# Reading a nanobody interface with a PLAT domain-containing protein

The starting design is a 113-residue nanobody that lies across the strands of a PLAT domain-containing protein, using its framework as well as its CDR loops. Structures and outcomes here are all computed, and none has been confirmed by experiment.

Target: MALHELTLDKLQHFTLLATTTITATGDQAAVDLAGYEGDVQIILSGTAAGAGADLTFRIEESDASGGTYTAATGGGFTVLGNAAYKEVITLNSNDLKRYIRLSCTAETGTASSSVTCFGFGLKKYG

Starting design: QVQLQESGGGLVQAGGSLRLSCAASGNISSIDSMGWYRQAPGKEREFVAAIISDGSTLYADSVKGRFTISRDNAKNTVYLQMNSLKPEDTAVYYCASFRYDYWGQGTQVTVSS

Modelled complex:
């Protein structure tokens, strides 16, 4: 069996936040991780939030798309402050609940950032 | 709002090369995170390559060492240089914008033996 049959040839992206301006706390639409296996990489990027301004994001998870979301273990991002921002985190889909979303949990200093969040994983079915 | 236009596909003999382009237009500030997928007749769409905002790249194992993804942010364009082409590379190639979750309409690549 060729090694690549079960590796990156099955990679699929998913978008947690299409590029938009974020100025306040809030929760984004859920993404259904059904069919994904193994690690997912999630990339958060944004423009500088402004002088003296901060935004804080995390990945949240739930068993139901409209259910109660809680912080995913290892799903916290460092503070997005007054510099161009990019961070990659790795989560294991086998350790996550089915639905994940990006949440902005804190805003200070009249922050404004053009933020994007997307990820990759191997999708076994679909 | 955002439109992606692939070009550069065509018919080529095995061992040959092609360069695909994906130009982004519309209400877009940057294309810096984009990728290529392909779909052969009767098969599921599969990943080919991606370039991320920091310039890092990912390649499917089936194309690693033969294909190179690059981008020109000033032209809002991503390229896929395809060398040492094989008949197994025959497919419709689609580009995708990860920042905007948009897809192009595809360009056909046919590699004859």
């Amino acid at each position: 069996m060729a090694l690549h049959e079960l590796t990156l040839d099955k990679l699929q992206h998913f978008t947690l936040l299409a590029t938009t301006t974020i100025t306040a706390t809030g929760d984004q639409a859920a993404v259904d991780l059904a069919g994904y296996e193994g690690d997912v990489q999630i990339i958060l990027s944004g423009t500088a939030a402004g002088a003296g301004a901060d935004l804080t994001f995390r990945i949240e998870e739930s068993d139901a798309s409209g259910g109660t979301y809680t912080a995913a273990t290892g799903g916290g991002f460092t503070v997005l402050g007054n510099a161009a921002y990019k961070e990659v985190i790795t989560l294991n889909s086998n350790d996550l609940k089915r639905y994940i979303r990006l949440s902005c949990t804190a805003e200070t200093g009249t922050a404004s950032s053009s933020v994007t969040c997307f990820g990759f994983g191997l999708k076994k079915y679909g | 709002q955002v439109q992606l236009q692939e070009s550069g596909g065509g018919l080529v003999q095995a061992g040959g090369s092609l360069r695909l382009s994906c130009a982004a237009s519309g209400n877009i500030s940057s294309i810096d995170s984009m990728g290529w997928y392909r779909q052969a007749p009767g098969k599921e769409r599969e990943f080919v390559a991606a370039i991320i905002s920091d310039g890092s790249t990912l390649y499917a194992d089936s194309v690693k060492g033969r294909f190179t993804i690059s981008r020109d942010n000033a032209k809002n364009t991503v390229y896929l240089q395809m060398n040492s082409l094989k008949p197994e590379d025959t497919a419709v190639y689609y580009c995708a914008s990860f920042r905007y979750d948009y897809w192009g309409q595809g360009t056909q690549v046919t590699v004859s033996s």

Numbering is sequential along each chain, not by an antibody scheme. The binder's Phe98 rests against target His13, Phe118 and Phe120, while its Arg99 and Asp101 hydrogen-bond nearby and its Asp54 pairs with target Lys86. Framework residues Tyr37 and Phe47 cover the target's Leu8–His13 stretch.

Each step changes the template, meaning the best binder so far, initially the starting design.

## Step 1: Y59F, D101N

If we introduce Y59F and D101N, should we expect improvement?

Prediction: No, expect a large decline. No reliable pose emerges. Binder Tyr59 only grazes target Leu8, whereas Asp101 hydrogen-bonds to target His13 and touches Thr15. Losing its charge may matter, but the changes cannot be separated.

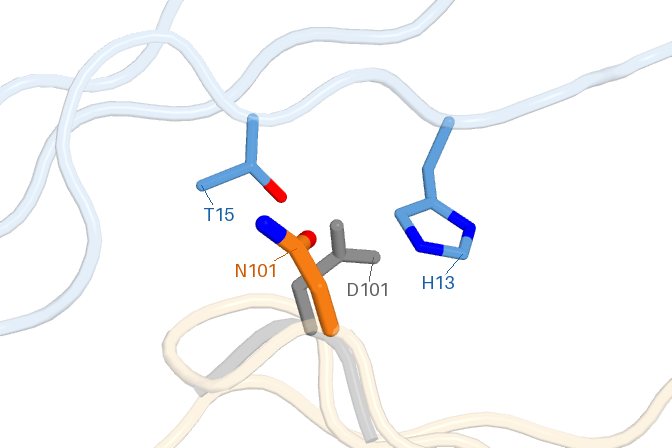
D101N near target His13 and Thr15, overlaid on the earlier pose, with the old side chain gray, the new orange and the target blue. Each close-up shows one of several predicted models, with close polar atoms joined by dashes; the description keeps to bonds found in a majority of the models.

## Step 2: F98Y, Y100F

Would the F98Y, Y100F variant bind better or worse than the template?

Prediction: Far worse, with no dependable placement. Position 100, against target Thr19, loses a hydroxyl. Position 98 gains one, which may suit the greasy Phe118–Phe120 patch poorly.

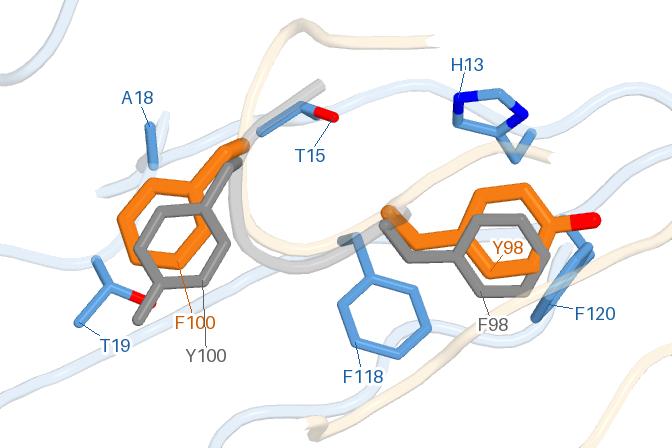
F98Y and Y100F overlaid near target His13, Thr19, Phe118 and Phe120.

## Step 3: D54Y, Y59F, D101Q

Quick check on D54Y, Y59F and D101Q: gain, loss or wash?

Prediction: A large loss, and the pose is uncertain. Tyrosine cannot reproduce Asp54's salt bridge to target Lys86, and glutamine is longer than Asp101 and uncharged. Either could contribute, as could Y59F.

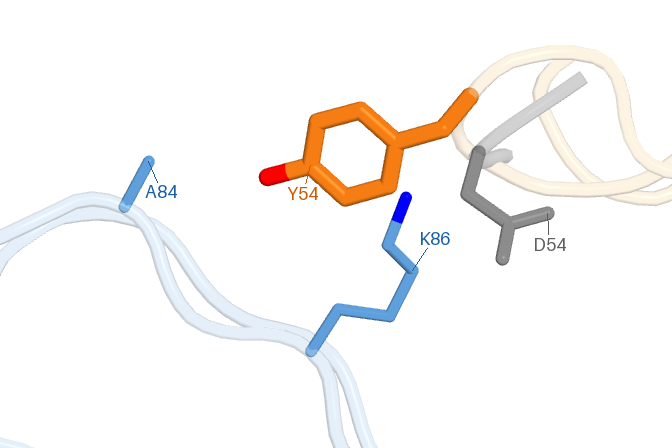
D54Y overlaid near target Ala84 and Lys86.

## Step 4: A50I, D101Y

Should A50I with D101Y improve the binder?

Prediction: No, expect a steep decline, without a credible pose. Binder Ala50 sits against target Phe120 and Asp101 against Thr15, so larger side chains may crowd both sites.

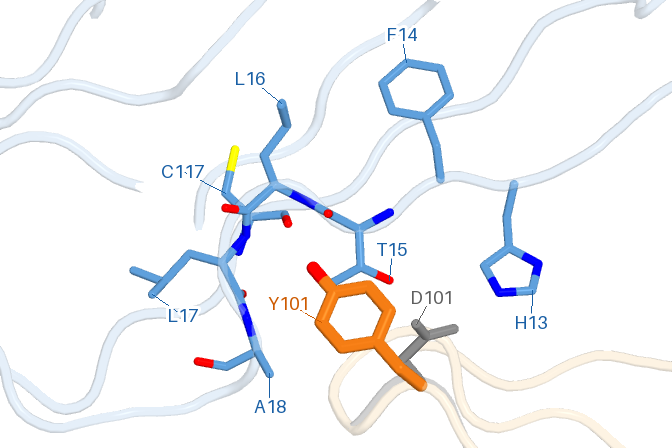
D101Y overlaid near target His13, Thr15 and Leu17.

## Step 5: D54W, A96S, F98I

Would D54W, A96S and F98I strengthen or weaken binding?

Prediction: Weaken it greatly, leaving the placement unresolved. The binder gives up both the charge facing target Lys86 and the ring facing Phe118 and Phe120. Its Ala96 merely brushes target His13, making A96S a less obvious cause.

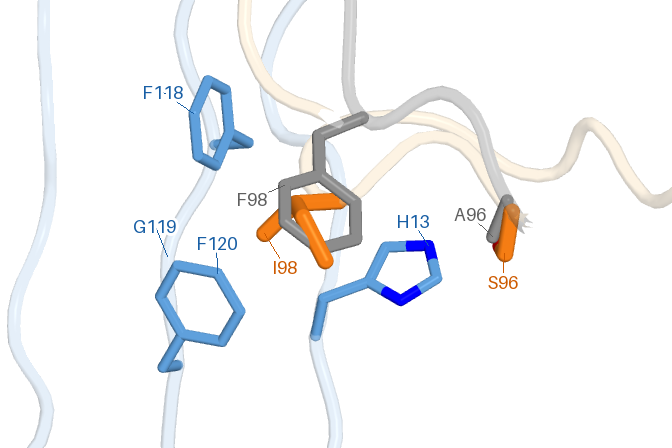
F98I and A96S overlaid near target His13, Phe118 and Phe120.

## Step 6: I28S, Y100L

I28S with Y100L: gain, loss or wash?

Prediction: A gain, and this becomes the template. Position 28 makes no lasting target contact either way. Tyr100 leans on target Thr19, while Leu100 only skims Ala18 and Thr19. The ring appears dispensable, but the contacts do not explain the improvement.

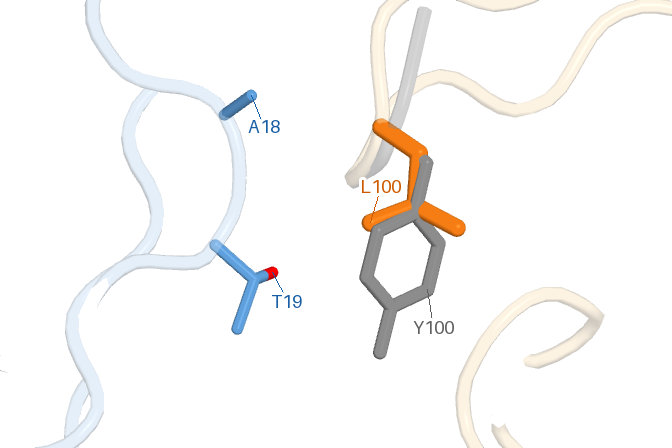
Y100L beside target Ala18 and Thr19.

## Step 7: I52T, R99L

If we introduce I52T and R99L, should we expect improvement?

Prediction: No, expect a large decline, with no trustworthy pose. Threonine offers target Phe120 less nonpolar surface than Ile52 does, and leucine cannot make Arg99's side-chain hydrogen bond to target Thr116.

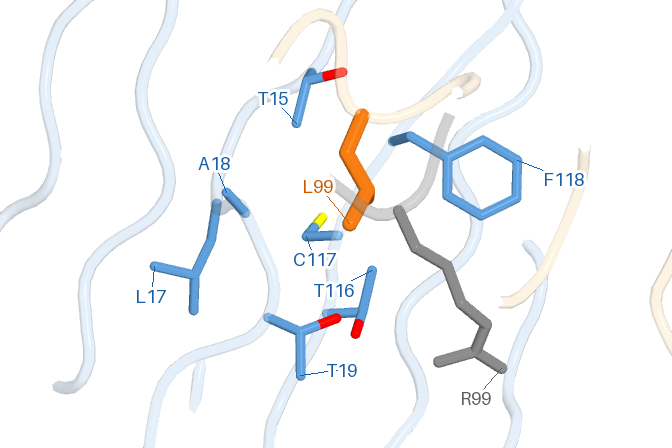
R99L overlaid near target Thr19, Thr116 and Phe118.

## Step 8: D54P, F98Y, D101S

Would D54P, F98Y and D101S bind better or worse?

Prediction: Far worse, and no clear pose forms. Proline removes the acid facing target Lys86 and may distort CDR2. Tyrosine adds polarity by the target's phenylalanines, and serine trims the side chain touching Thr15.

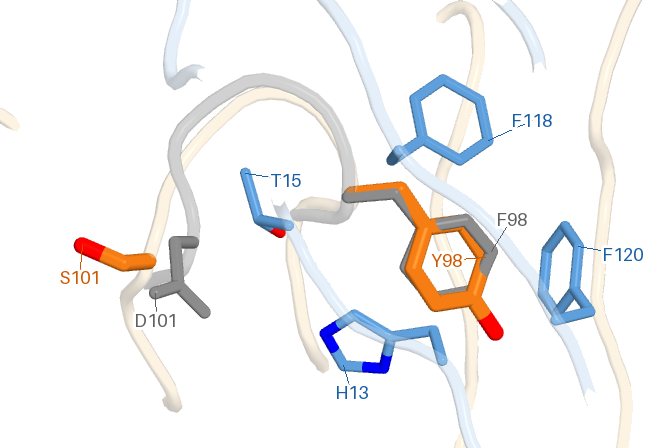
F98Y and D101S overlaid near target His13, Thr15, Phe118 and Phe120.

## Step 9: I52L, S53D, L100E

Quick check on I52L, S53D and L100E: gain, loss or wash?

Prediction: A gain, and all three carry into the template. Leu52 reaches target Phe118 as well as Phe120, where the previous template's Ile52 meets only Phe120. Asp53 turns a glancing contact with target Lys86 into a salt bridge. Glu100 stays peripheral, and binder Asp101 recovers the hydrogen bond to His13 seen at the start. Better packing and charge pairing plausibly share the credit.

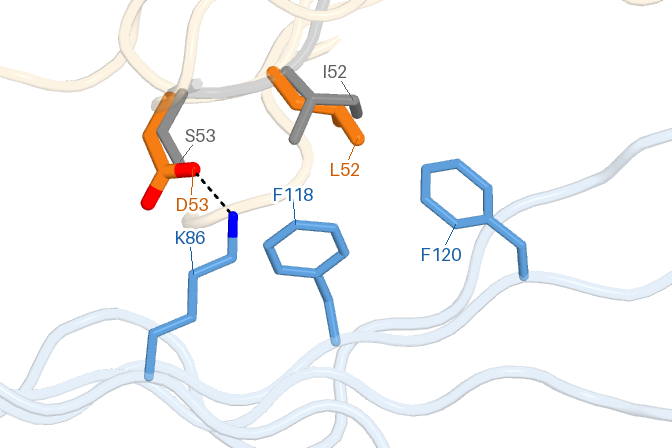
I52L and S53D beside target Lys86, Phe118 and Phe120.

## Step 10: E100Y, D101G

Should E100Y with D101G improve the binder?

Prediction: No, expect a sharp decline. Tyr100, like the glutamate, hardly meets the target. Gly101 loses the hydrogen bond to target His13 and most contact with Thr15, and binder Arg99 loses its bond to Thr116. Asp101 may help organize the loop.

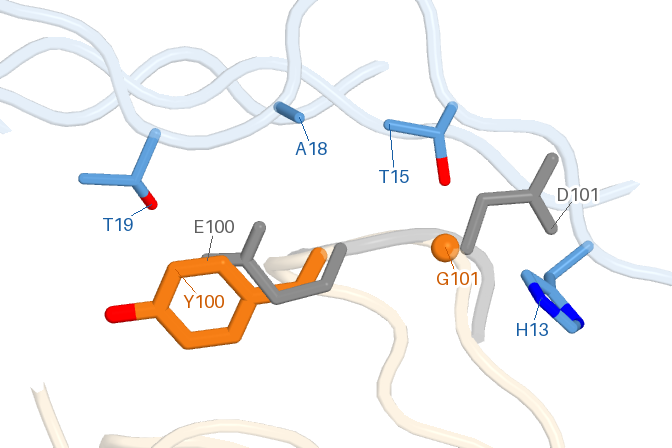
D101G and E100Y beside target His13, Thr15, Ala18 and Thr19.

## Step 11: R99F, D101P

Would R99F with D101P bind better or worse than the template?

Prediction: Far worse. The binder shifts: Phe99 keeps none of the arginine's contacts with target Thr19 and Thr116, Pro101 leaves His13 and Thr15 for Leu8, and binder Leu52 slips off Phe120. The polar side chains probably help hold CDR3 in register.

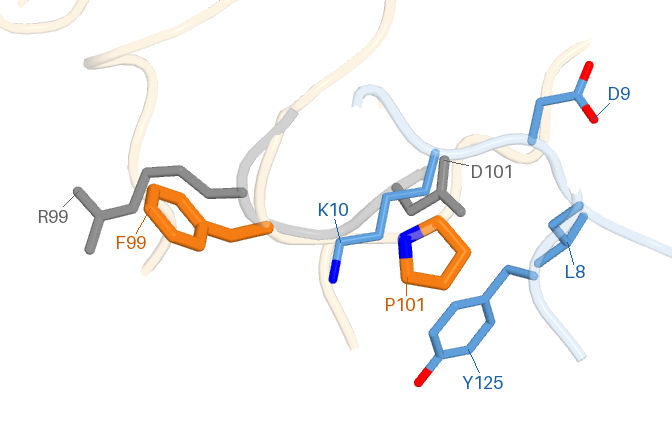
R99F and D101P near target Leu8, Asp9, Lys10 and Tyr125, with the old binder overlaid on the new pose.

## Step 12: R99L, D101N

R99L with D101N: gain, loss or wash?

Prediction: A loss. Asn101 retains the contacts with target His13 and Thr15. Leu99 keeps the backbone bond to Thr19 and lies against Thr116 and Phe118, but forfeits the side-chain hydrogen bonds to the threonines. Extra nonpolar contact apparently cannot offset losing those bonds, the charges, or both.

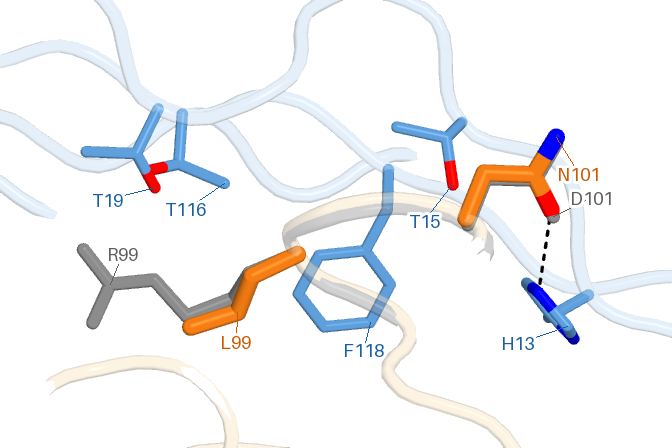
R99L and D101N beside target His13, Thr15, Thr19, Thr116 and Phe118.

## Step 13: S28I, L52I, D53S

If we introduce S28I, L52I and D53S, should we expect improvement?

Prediction: No, expect a large decline. Ile52 lets go of target Phe118, and Ser53 offers Lys86 a hydrogen bond in place of a salt bridge. Binder Leu58 and Asp61 also lose touch with target Leu8 and Thr7. This supports the CDR2 reading of step 9, although noncontacting position 28 changes too.

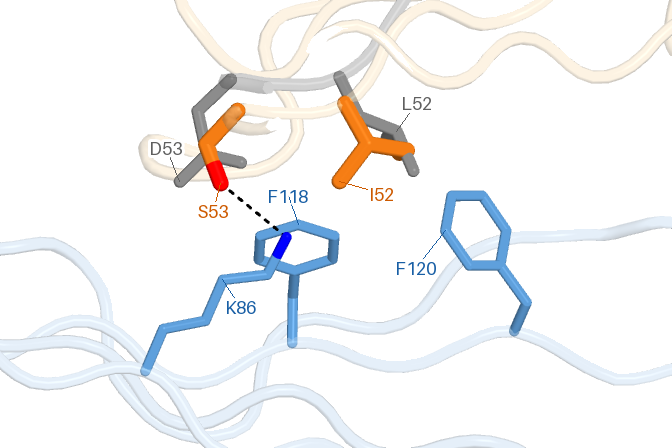
L52I and D53S beside target Lys86, Phe118 and Phe120.

## Step 14: S33G, D54R, S97T

Would S33G, D54R and S97T strengthen or weaken binding?

Prediction: Weaken it greatly, with no convincing pose. Arginine replaces attraction to target Lys86 with likely repulsion, and glycine removes the side chain touching Phe118. Binder Ser97 has only marginal contact with His13.

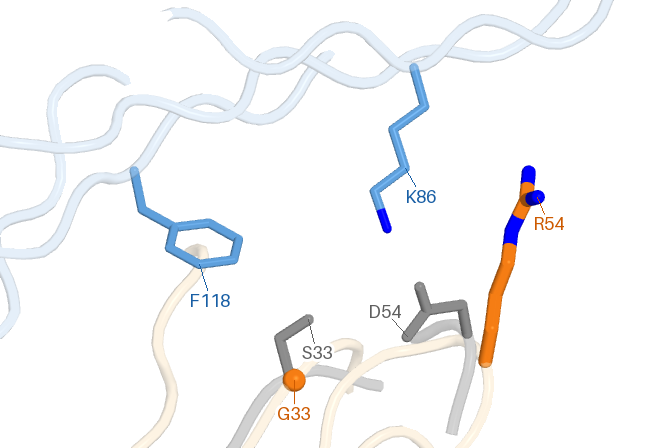
D54R and S33G overlaid near target Lys86 and Phe118.

## Step 15: F98Y, E100I

Quick check on F98Y and E100I: gain, loss or wash?

Prediction: A large loss, with the placement unresolved. Position 100 scarcely meets the target and has carried similarly nonpolar leucine, so the added hydroxyl near target Phe118 and Phe120 is the likelier cause.

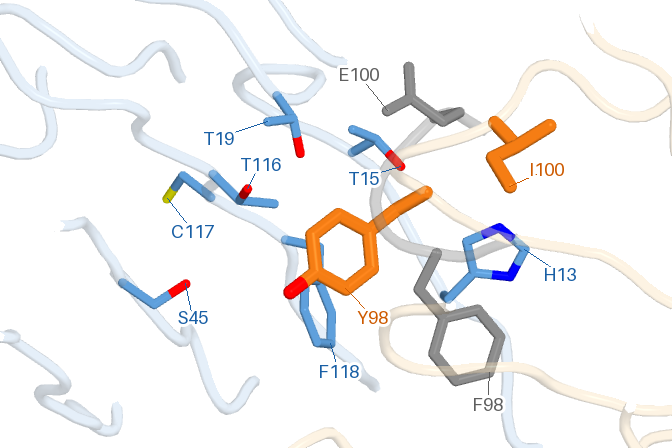
F98Y and E100I overlaid near target His13, Thr15, Thr19 and Phe118.

## Step 16: D54K, A96T, R99L

Should D54K, A96T and R99L improve the binder?

Prediction: No, expect a steep decline. The pose moves, and Lys54 loses contact with target Lys86, consistent with repulsion. Leu99 touches Thr116 and Phe118 but makes none of the arginine's hydrogen bonds. Thr96's closer contact with His13 does not compensate.

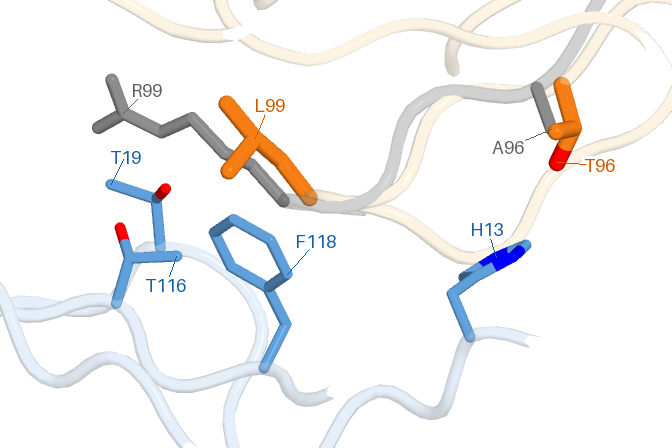
R99L and A96T beside target His13, Thr19, Thr116 and Phe118.

## Step 17: F98L, R99Q, D101G

Would F98L, R99Q and D101G bind better or worse?

Prediction: Far worse, with no reliable pose. CDR3 simultaneously loses the ring facing the target's phenylalanines, arginine's reach toward Thr19 and Thr116, and the acid facing His13. Their separate costs are unknown.

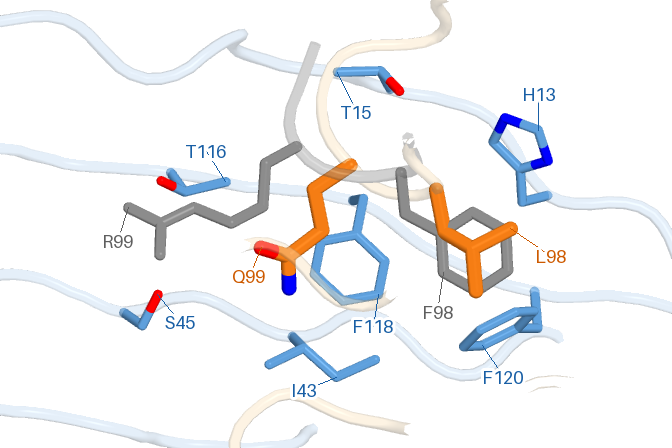
F98L and R99Q overlaid near target His13, Thr116, Phe118 and Phe120.

## Step 18: S28I, S56N, E100Y

S28I, S56N and E100Y: gain, loss or wash?

Prediction: A loss. Binder positions 28 and 56 stay clear of the target, and Tyr100 actually adds contact with target Thr19. The contacts leave this decline unexplained.

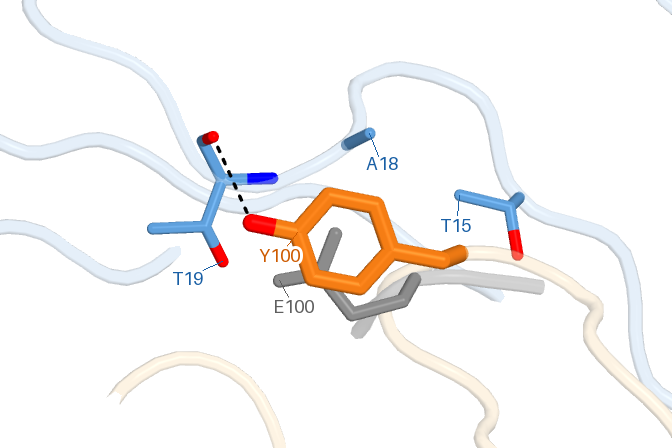
E100Y beside target Thr15, Ala18 and Thr19.

## What this target wants

The best design is the step 9 template, carrying I28S, I52L, S53D and Y100E. It is predicted to bind far better than the start, with moderate confidence in the interface.

Final design: QVQLQESGGGLVQAGGSLRLSCAASGNSSSIDSMGWYRQAPGKEREFVAAILDDGSTLYADSVKGRFTISRDNAKNTVYLQMNSLKPEDTAVYYCASFREDYWGQGTQVTVSS

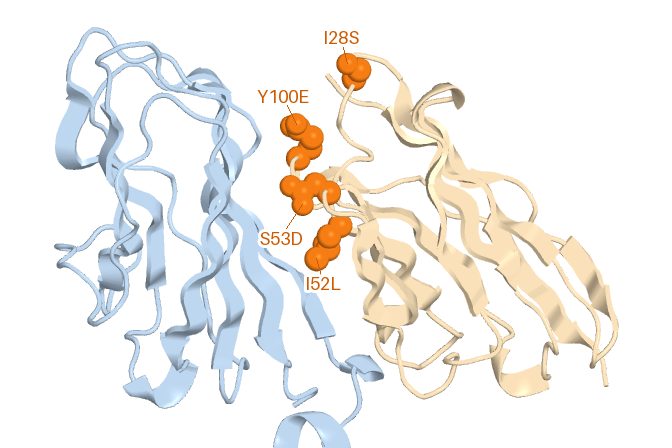
The final complex, with the target pale blue, the binder pale orange and changed side chains as orange spheres.

Because changes always came in groups, preferences at single positions are inferences. The predictions favor nonpolar cover for target Phe118 and Phe120, from binder Phe98 and Leu52, and acids at binder positions 53 and 54 facing target Lys86. They also favor Arg99 hydrogen-bonding to target Thr19 and Thr116, and Asp101 to His13. Framework residues Tyr37, Phe47 and Trp103 support the interface along target Leu8–His13, but were never varied.

The predictions argue against a hydroxyl or an aliphatic replacement at position 98, positive charge at 54, and replacing Arg99 or Asp101. They give no reason to seek more contact at position 100, where both improvements carry a nonaromatic residue that hardly meets the target.